# Minibinder substitutions against a Bacillota large polyvalent protein associated domain

The target was a large polyvalent protein associated domain-containing protein from Bacillota, possibly a single domain of it.

Target sequence: MLSFERVLEAFREHLTEDTGVEVVPTRHGCTFLTWDDRRENWDTAEICLTPEALLDRLTGAVESYEQCRLLDGTRDPTDAERKAFAEAAERYRKRCLERP

Starting minibinder: MSREEVVRMLKRKIESLAEMALKVVEVVIEEVGPNNALIDRVMEIIEEFDEGKIKDEDLEAVAFELQKLIDQMFLLLRKERKRKREQ

In silico complex, binder last:
């Protein structure tokens, strides 16, 4: 059974980089946060009520990070690039499915 | 959940994401400029959604894509704000 702890461990490397993304455990689940340096406040706060919801949200965040890092908003990605971003996220997802 | 309930949920999610995306687009235009592929893609998706051109089986993928576009706009703003602060 998937747990919040397994998801956080699987994505640890992404979460410790300066990506502007944080995850904060609460008694209600894990809150996904983005930070706005100018306002010194959170741009968004989204509660993930289940480990599966957190996994999906972090998967998308990794794909977004890879696309922004490569393209910086200058153009749409090619199909090959979309596949590469998905593969980068898949490497993190597979860690959640591995037995300890 | 029934298929009809899932479709309604996804449409509501897309509506909510679209509302957020349009607000972030305004900030991106102001801080980065209007000539941006992320803005173009957001506006294309919103237009297609509003015109009813998105098939029910594609709604989940569209919601996922729109969320990623929002994520990328925030990342772009973060990068630009850091750049301005260092000047």
């Amino acid at each position: 059974m998937l747990s919040f702890e397994r998801v956080l461990e699987a994505f640890r490397e992404h979460l410790t980089e300066d990506t502007g993304v944080e995850v904060v455990p609460t008694r209600h689940g894990c809150t996904f946060l983005t930070w706005d340096d100018r306002r010194e406040n959170w741009d968004t706060a989204e509660i993930c009520l289940t480990p599966e919801a957190l996994l999906d949200r972090l998967t998308g965040a990794v794909e977004s990070y890879e696309q922004c890092r490569l393209l910086d908003g200058t153009r749409d990605p090619t199909d090959a690039e979309r596949k590469a971003f998905a593969e980068a996220a898949e490497r993190y997802r597979k860690r959640c499915l591995e037995r300890p | 959940m029934s298929r009809e309930e899932v479709v309604r949920m996804l449409k509501r999610k897309i509506e909510s994401l679209a509302e957020m995306a349009l607000k972030v687009v305004e900030v991106v235009i102001e801080e980065v400029g209007p000539n941006n592929a992320l803005i173009d893609r957001v506006m294309e998706i919103i237009e297609e959604f509003d015109e009813g051109k998105i098939k029910d089986e594609d709604l989940e993928a569209v919601a996922f894509e729109l969320q990623k576009l929002i994520d990328q706009m925030f990342l772009l703003l973060r990068k630009e704000r850091k750049r301005k602060r260092e000047q």

All structures and all changes in binding described here were computed, and none was checked by experiment.

## Q72A

The first candidate, Q72A, was predicted to impair binding severely. On the binder's third helix, Gln72 had rested against target Ser64 and Gln67, hydrogen-bonding to the latter. With alanine, the binder could not be placed reliably. A methyl group has neither the reach nor the polarity of glutamine, so either loss could have mattered.

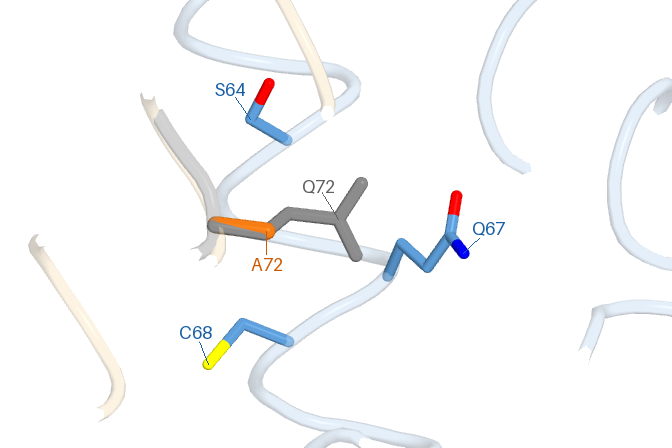
Q72A superimposed on the earlier pose near target Ser64, Gln67 and Cys68, with the old side chain gray, the new one orange and target residues blue. The close-ups each come from a single predicted structure, whose polar contacts are dashed; the discussion ignores those that don't recur across predictions.

## E60A

E60A was computed to be strongly unfavorable relative to the starting design. Binder Glu60, also on the third helix, had made no persistent contact with the target, yet the alanine variant had no dependable binding mode. The contacts offered no explanation.

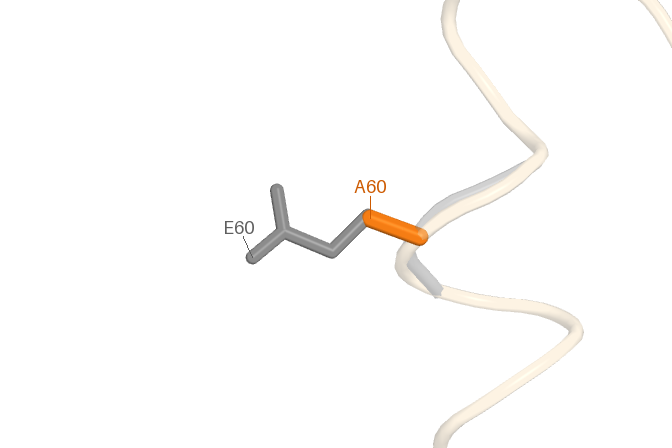
E60A overlaid on the earlier pose, with no target residue near enough to show.

## Q72V

Q72V was predicted to impair binding greatly, and the binder's position became uncertain. Valine offered more nonpolar surface than alanine, but it could not reproduce the hydrogen bond to target Gln67. Together, these candidates suggested that the site needed glutamine's length, its amide, or both.

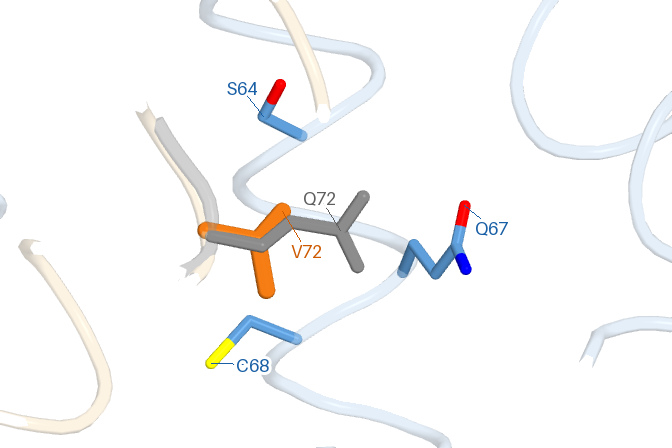
Q72V superimposed on the earlier pose beside target Ser64, Gln67 and Cys68.

## R78Q

A large impairment of binding was predicted for R78Q. From the binder's third helix, Arg78 had formed salt bridges with target loop residues Asp18 and Asp37 and lain against Gly20. The glutamine variant gave no well-defined complex, probably because a shorter, neutral side chain could not compensate those carboxylates.

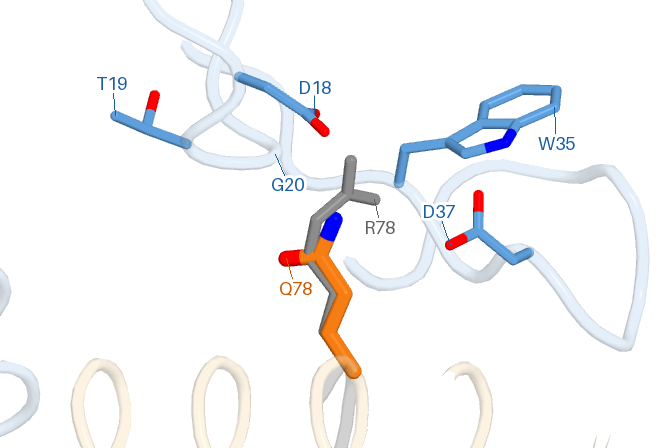
R78Q on the earlier pose, with target Asp18, Thr19, Gly20, Trp35 and Asp37.

## D71A

D71A was computed to be highly unfavorable. Binder Asp71, midway along the third helix, had paired with target Arg57 and both touched and hydrogen-bonded to Ser64. Alanine could supply neither the charge nor the hydrogen bond, which plausibly explained why no convincing pose emerged.

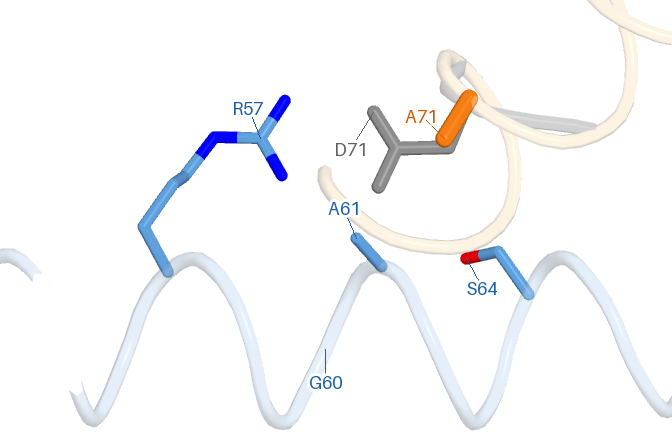
D71A overlaid on the earlier pose near target Arg57, Gly60, Ala61 and Ser64.

## L38I/E65L

The pair L38I/E65L was predicted to impair binding sharply. Leu38, on the binder's second helix, had nestled against target Gly73, while Glu65 on the third only grazed target Arg82. The candidate could not be docked with certainty. Isoleucine's branching may have fitted the glycine loop poorly, or the lost negative charge may have mattered, but neither substitution was tested alone.

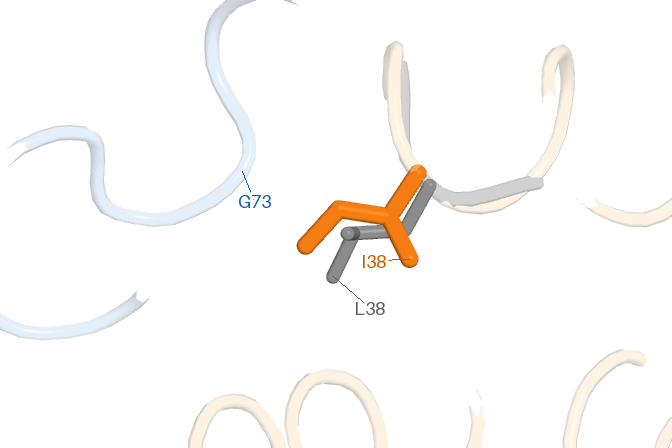
The L38I substitution superimposed on the earlier pose beside target Gly73.

## K82H

K82H was computed to be unfavorable. Near the end of the binder's third helix, Lys82 had formed a salt bridge with target Asp18, which the shorter, mostly neutral histidine scarcely reached. Elsewhere, binder Phe74 gained contact with target Thr34, and binder Arg81 was no longer in a close like-charge pairing with target Arg38. These shifts apparently did not make up for the lost ion pair.

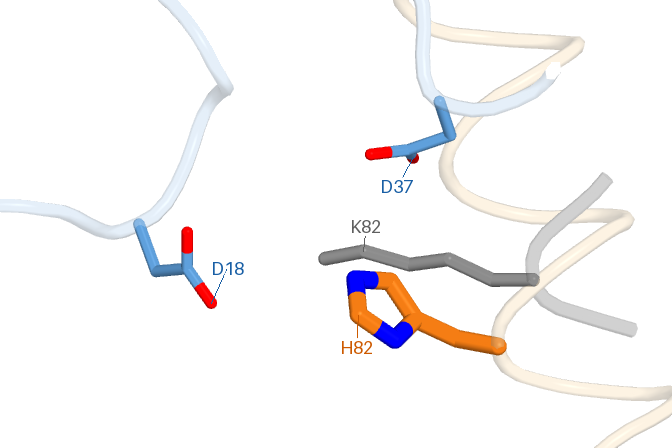
K82H with target Asp18 and Asp37.

## R78F

For R78F, the computed effect was strongly unfavorable, with no reliable placement of the binder. Phenylalanine kept considerable bulk but offered no charge to target Asp18 and Asp37. Since both a polar and an aromatic replacement fared badly, arginine's positive charge seemed the likeliest requirement.

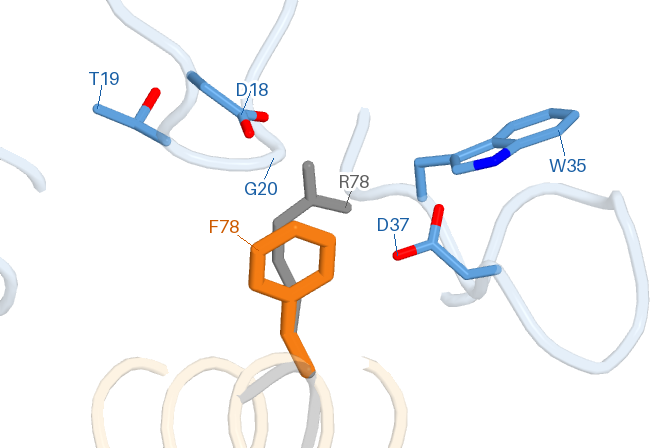
R78F overlaid on the earlier pose among target Asp18, Thr19, Gly20, Trp35 and Asp37.

## E47K

E47K was predicted to improve binding greatly, and this candidate replaced the starting design as the incumbent. Position 47 lay on the binder's second helix, where neither glutamate nor lysine touched the target consistently. The charge reversal might have suited the acidic target at long range or altered the binder's own helical interactions, but direct contacts did not account for the gain.

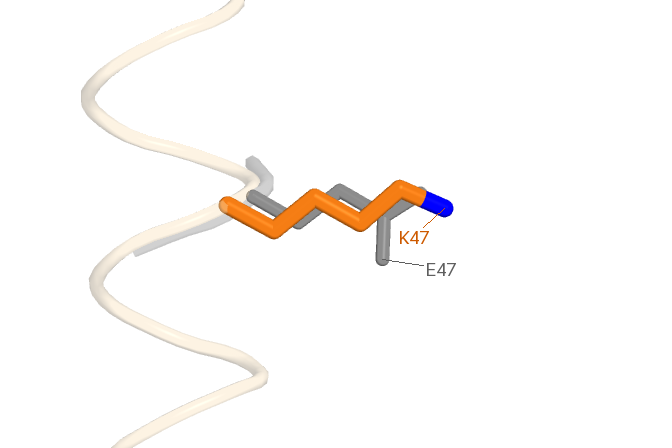
E47K, with no target residue close enough to be drawn.

## K68G

Added to the E47K incumbent, K68G was computed to be very unfavorable. Lys68, on the binder's third helix, had lain across target Gly60 and Glu63, forming a salt bridge with Glu63 and a backbone-mediated hydrogen bond with Ser64. The glycine variant lacked a settled pose. Losing the whole side chain was the probable cause, perhaps compounded by glycine's tendency to loosen helices.

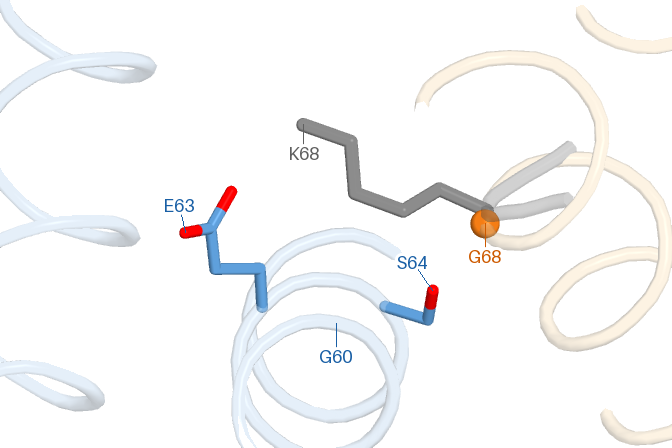
K68G superimposed on the earlier pose near target Gly60, Glu63 and Ser64.

## L75V/L76E

L75V/L76E was predicted to impair binding heavily and left the binding mode unresolved. In the incumbent's third helix, Leu75 sat among target Thr19, Ser64, Tyr65 and Cys68, and Leu76 leaned on target Asp72. Valine may have underfilled the first site, while glutamate would have brought a like charge toward Asp72. Their contributions could not be separated.

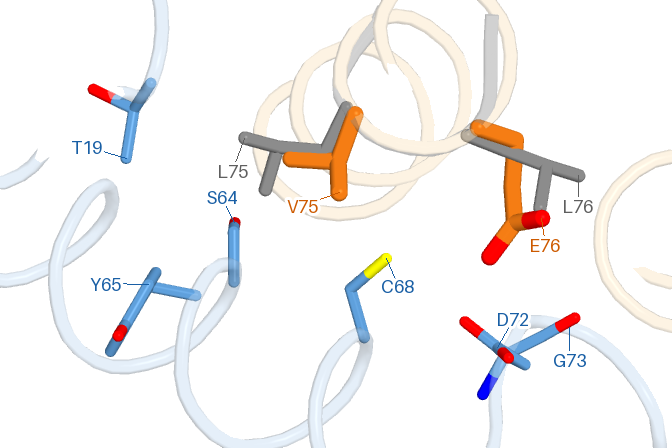
L75V/L76E on the earlier pose, with target Thr19, Ser64, Tyr65, Cys68, Asp72 and Gly73.

## E31A

The computed effect of E31A was highly unfavorable. Glu31, on the binder's first helix, had formed a salt bridge with target Arg38, whereas alanine made no lasting contact. Binder Val27 now touched Arg38, and binder Phe74 traded target Thr44 for Thr34 and Asp36. This repacking seemed a poor substitute for the ion pair, particularly with the binder's positive Arg81 also lying against Arg38.

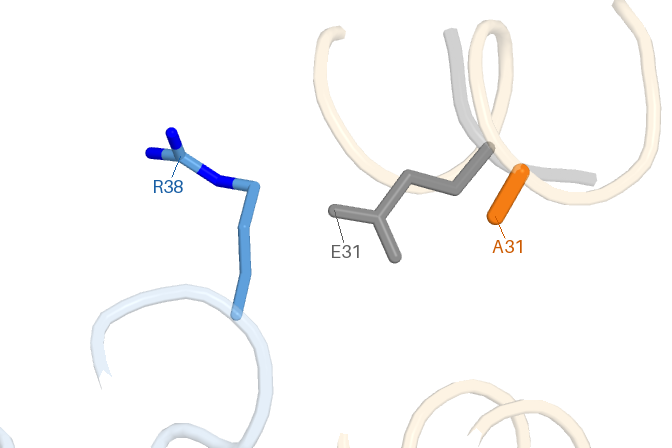
E31A beside target Arg38.

## K68P

K68P was predicted to impair binding drastically, and no trustworthy complex was obtained. Like glycine, proline gave up the salt bridge with target Glu63 and lysine's long packing surface. Lacking an amide hydrogen, it may also have distorted the helix that carried most of the binder's contacts.

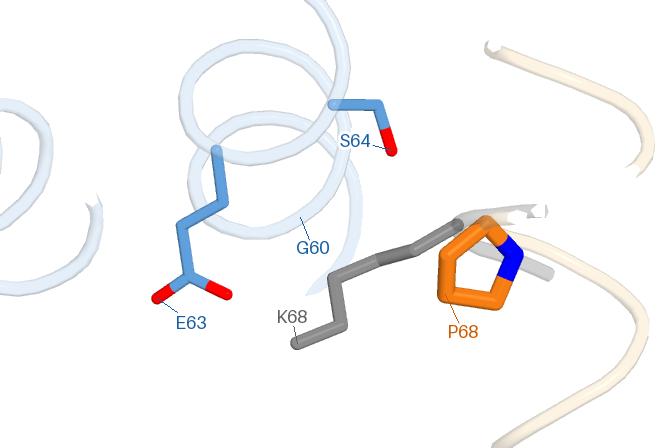
K68P with target Gly60, Glu63 and Ser64.

## E26G/F74K

E26G/F74K was computed to be favorable and became the incumbent, retaining E47K. On the binder's third helix, Phe74 had rested on target strand residues Asp43 and Thr44, whereas Lys74 formed a salt bridge with Asp43. Position 26, on the first helix, had no regular target contact before or after. Pairing the carboxylate with an amine was an attractive explanation, but the gain could be credited only to the substitutions together.

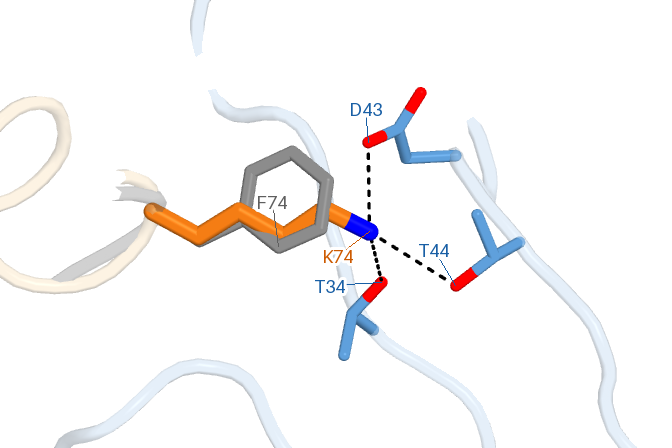
The F74K substitution near target Thr34, Asp43 and Thr44.

## L75R

Against this incumbent, L75R was predicted to impair binding by a wide margin. Binder Leu75 had contacted target Thr19, Tyr65 and Cys68. Arginine kept Tyr65 and Cys68, exchanged Thr19 for Ser64, formed a salt bridge with Asp18 and hydrogen-bonded to the Ala61 backbone. Binder Arg85 also paired with target Asp37, while binder Met20 lost contact with target Thr44. The new polar interactions may not have repaid the cost of putting a long, charged side chain where leucine had fitted.

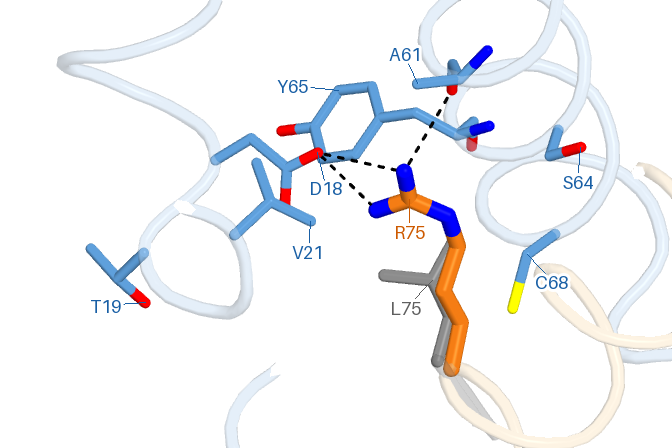
L75R among target Asp18, Thr19, Val21, Ala61, Ser64, Tyr65 and Cys68.

## F64Y

F64Y was predicted to leave binding essentially unchanged, so the incumbent stayed. Phe64, on the binder's third helix, had covered target Gly60 and Glu63. Tyrosine preserved that packing and added hydrogen bonds to Glu63 and the Gly60 backbone. These may merely have replaced bonds to water, leaving the shared aromatic ring as the useful feature.

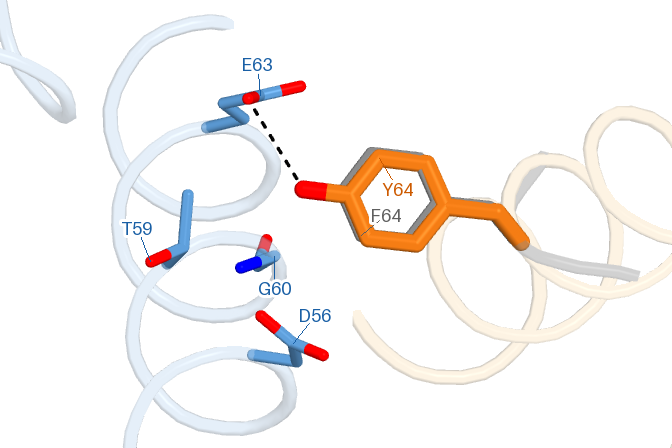
F64Y with target Asp56, Thr59, Gly60 and Glu63.

## K68T/R81H

K68T/R81H was computed to be strongly unfavorable, and the binder's orientation became indeterminate. Along its third helix, Lys68 had paired with target Glu63, while Arg81 had paired with target Asp36 and lain against Arg38. Both replacements were shorter and largely uncharged. The result agreed with the other Lys68 substitutions but did not establish the cost of R81H alone.

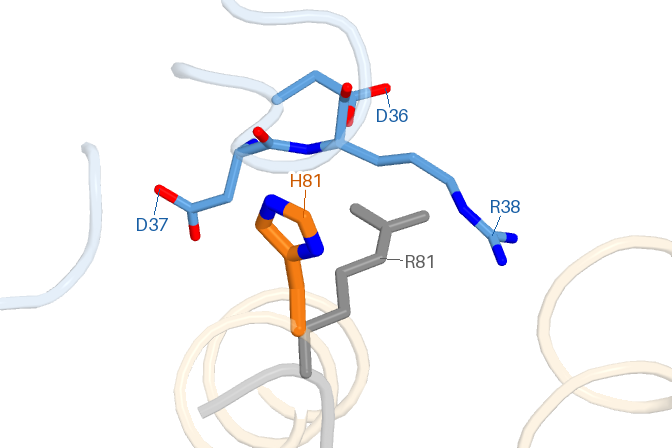
The R81H substitution overlaid on the earlier pose near target Asp36, Asp37 and Arg38.

## What the predictions favored

The best design carried E26G/E47K/F74K. It was predicted to bind far better than the starting design, with a confidently modelled interface.

Final minibinder: MSREEVVRMLKRKIESLAEMALKVVGVVIEEVGPNNALIDRVMEIIKEFDEGKIKDEDLEAVAFELQKLIDQMKLLLRKERKRKREQ

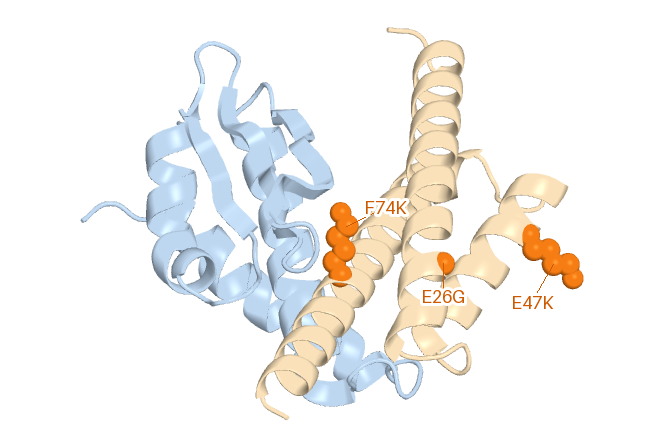
The final complex, with the target pale blue, the binder pale orange and the substituted side chains as orange spheres.

The predictions favored a binder whose third helix matched the target's charges residue by residue. Long, basic side chains suited binder positions 68, facing target Glu63, and 78, facing Asp18 and Asp37. Lysine was preferred to histidine at 82, although its salt bridge did not persist in the final model. Binder Lys74, Lys79 and Arg81 met target Asp43, Asp72 and Asp36, respectively, though none was tested in isolation. The target's arginines called for acids: binder Glu31 opposite Arg38 and Asp71 opposite Arg57, with Glu65 also reaching Arg82 in the final complex.

Between these ion pairs, the models favored glutamine at binder position 72, leucine at 75 and either phenylalanine or tyrosine at 64. Away from direct contact, they preferred Lys47 and Glu60 for reasons that remained unclear. They argued against shortening or neutralizing the charged anchors, placing glycine or proline at 68, and introducing arginine at 75. Extra polar contacts did not by themselves improve predicted binding.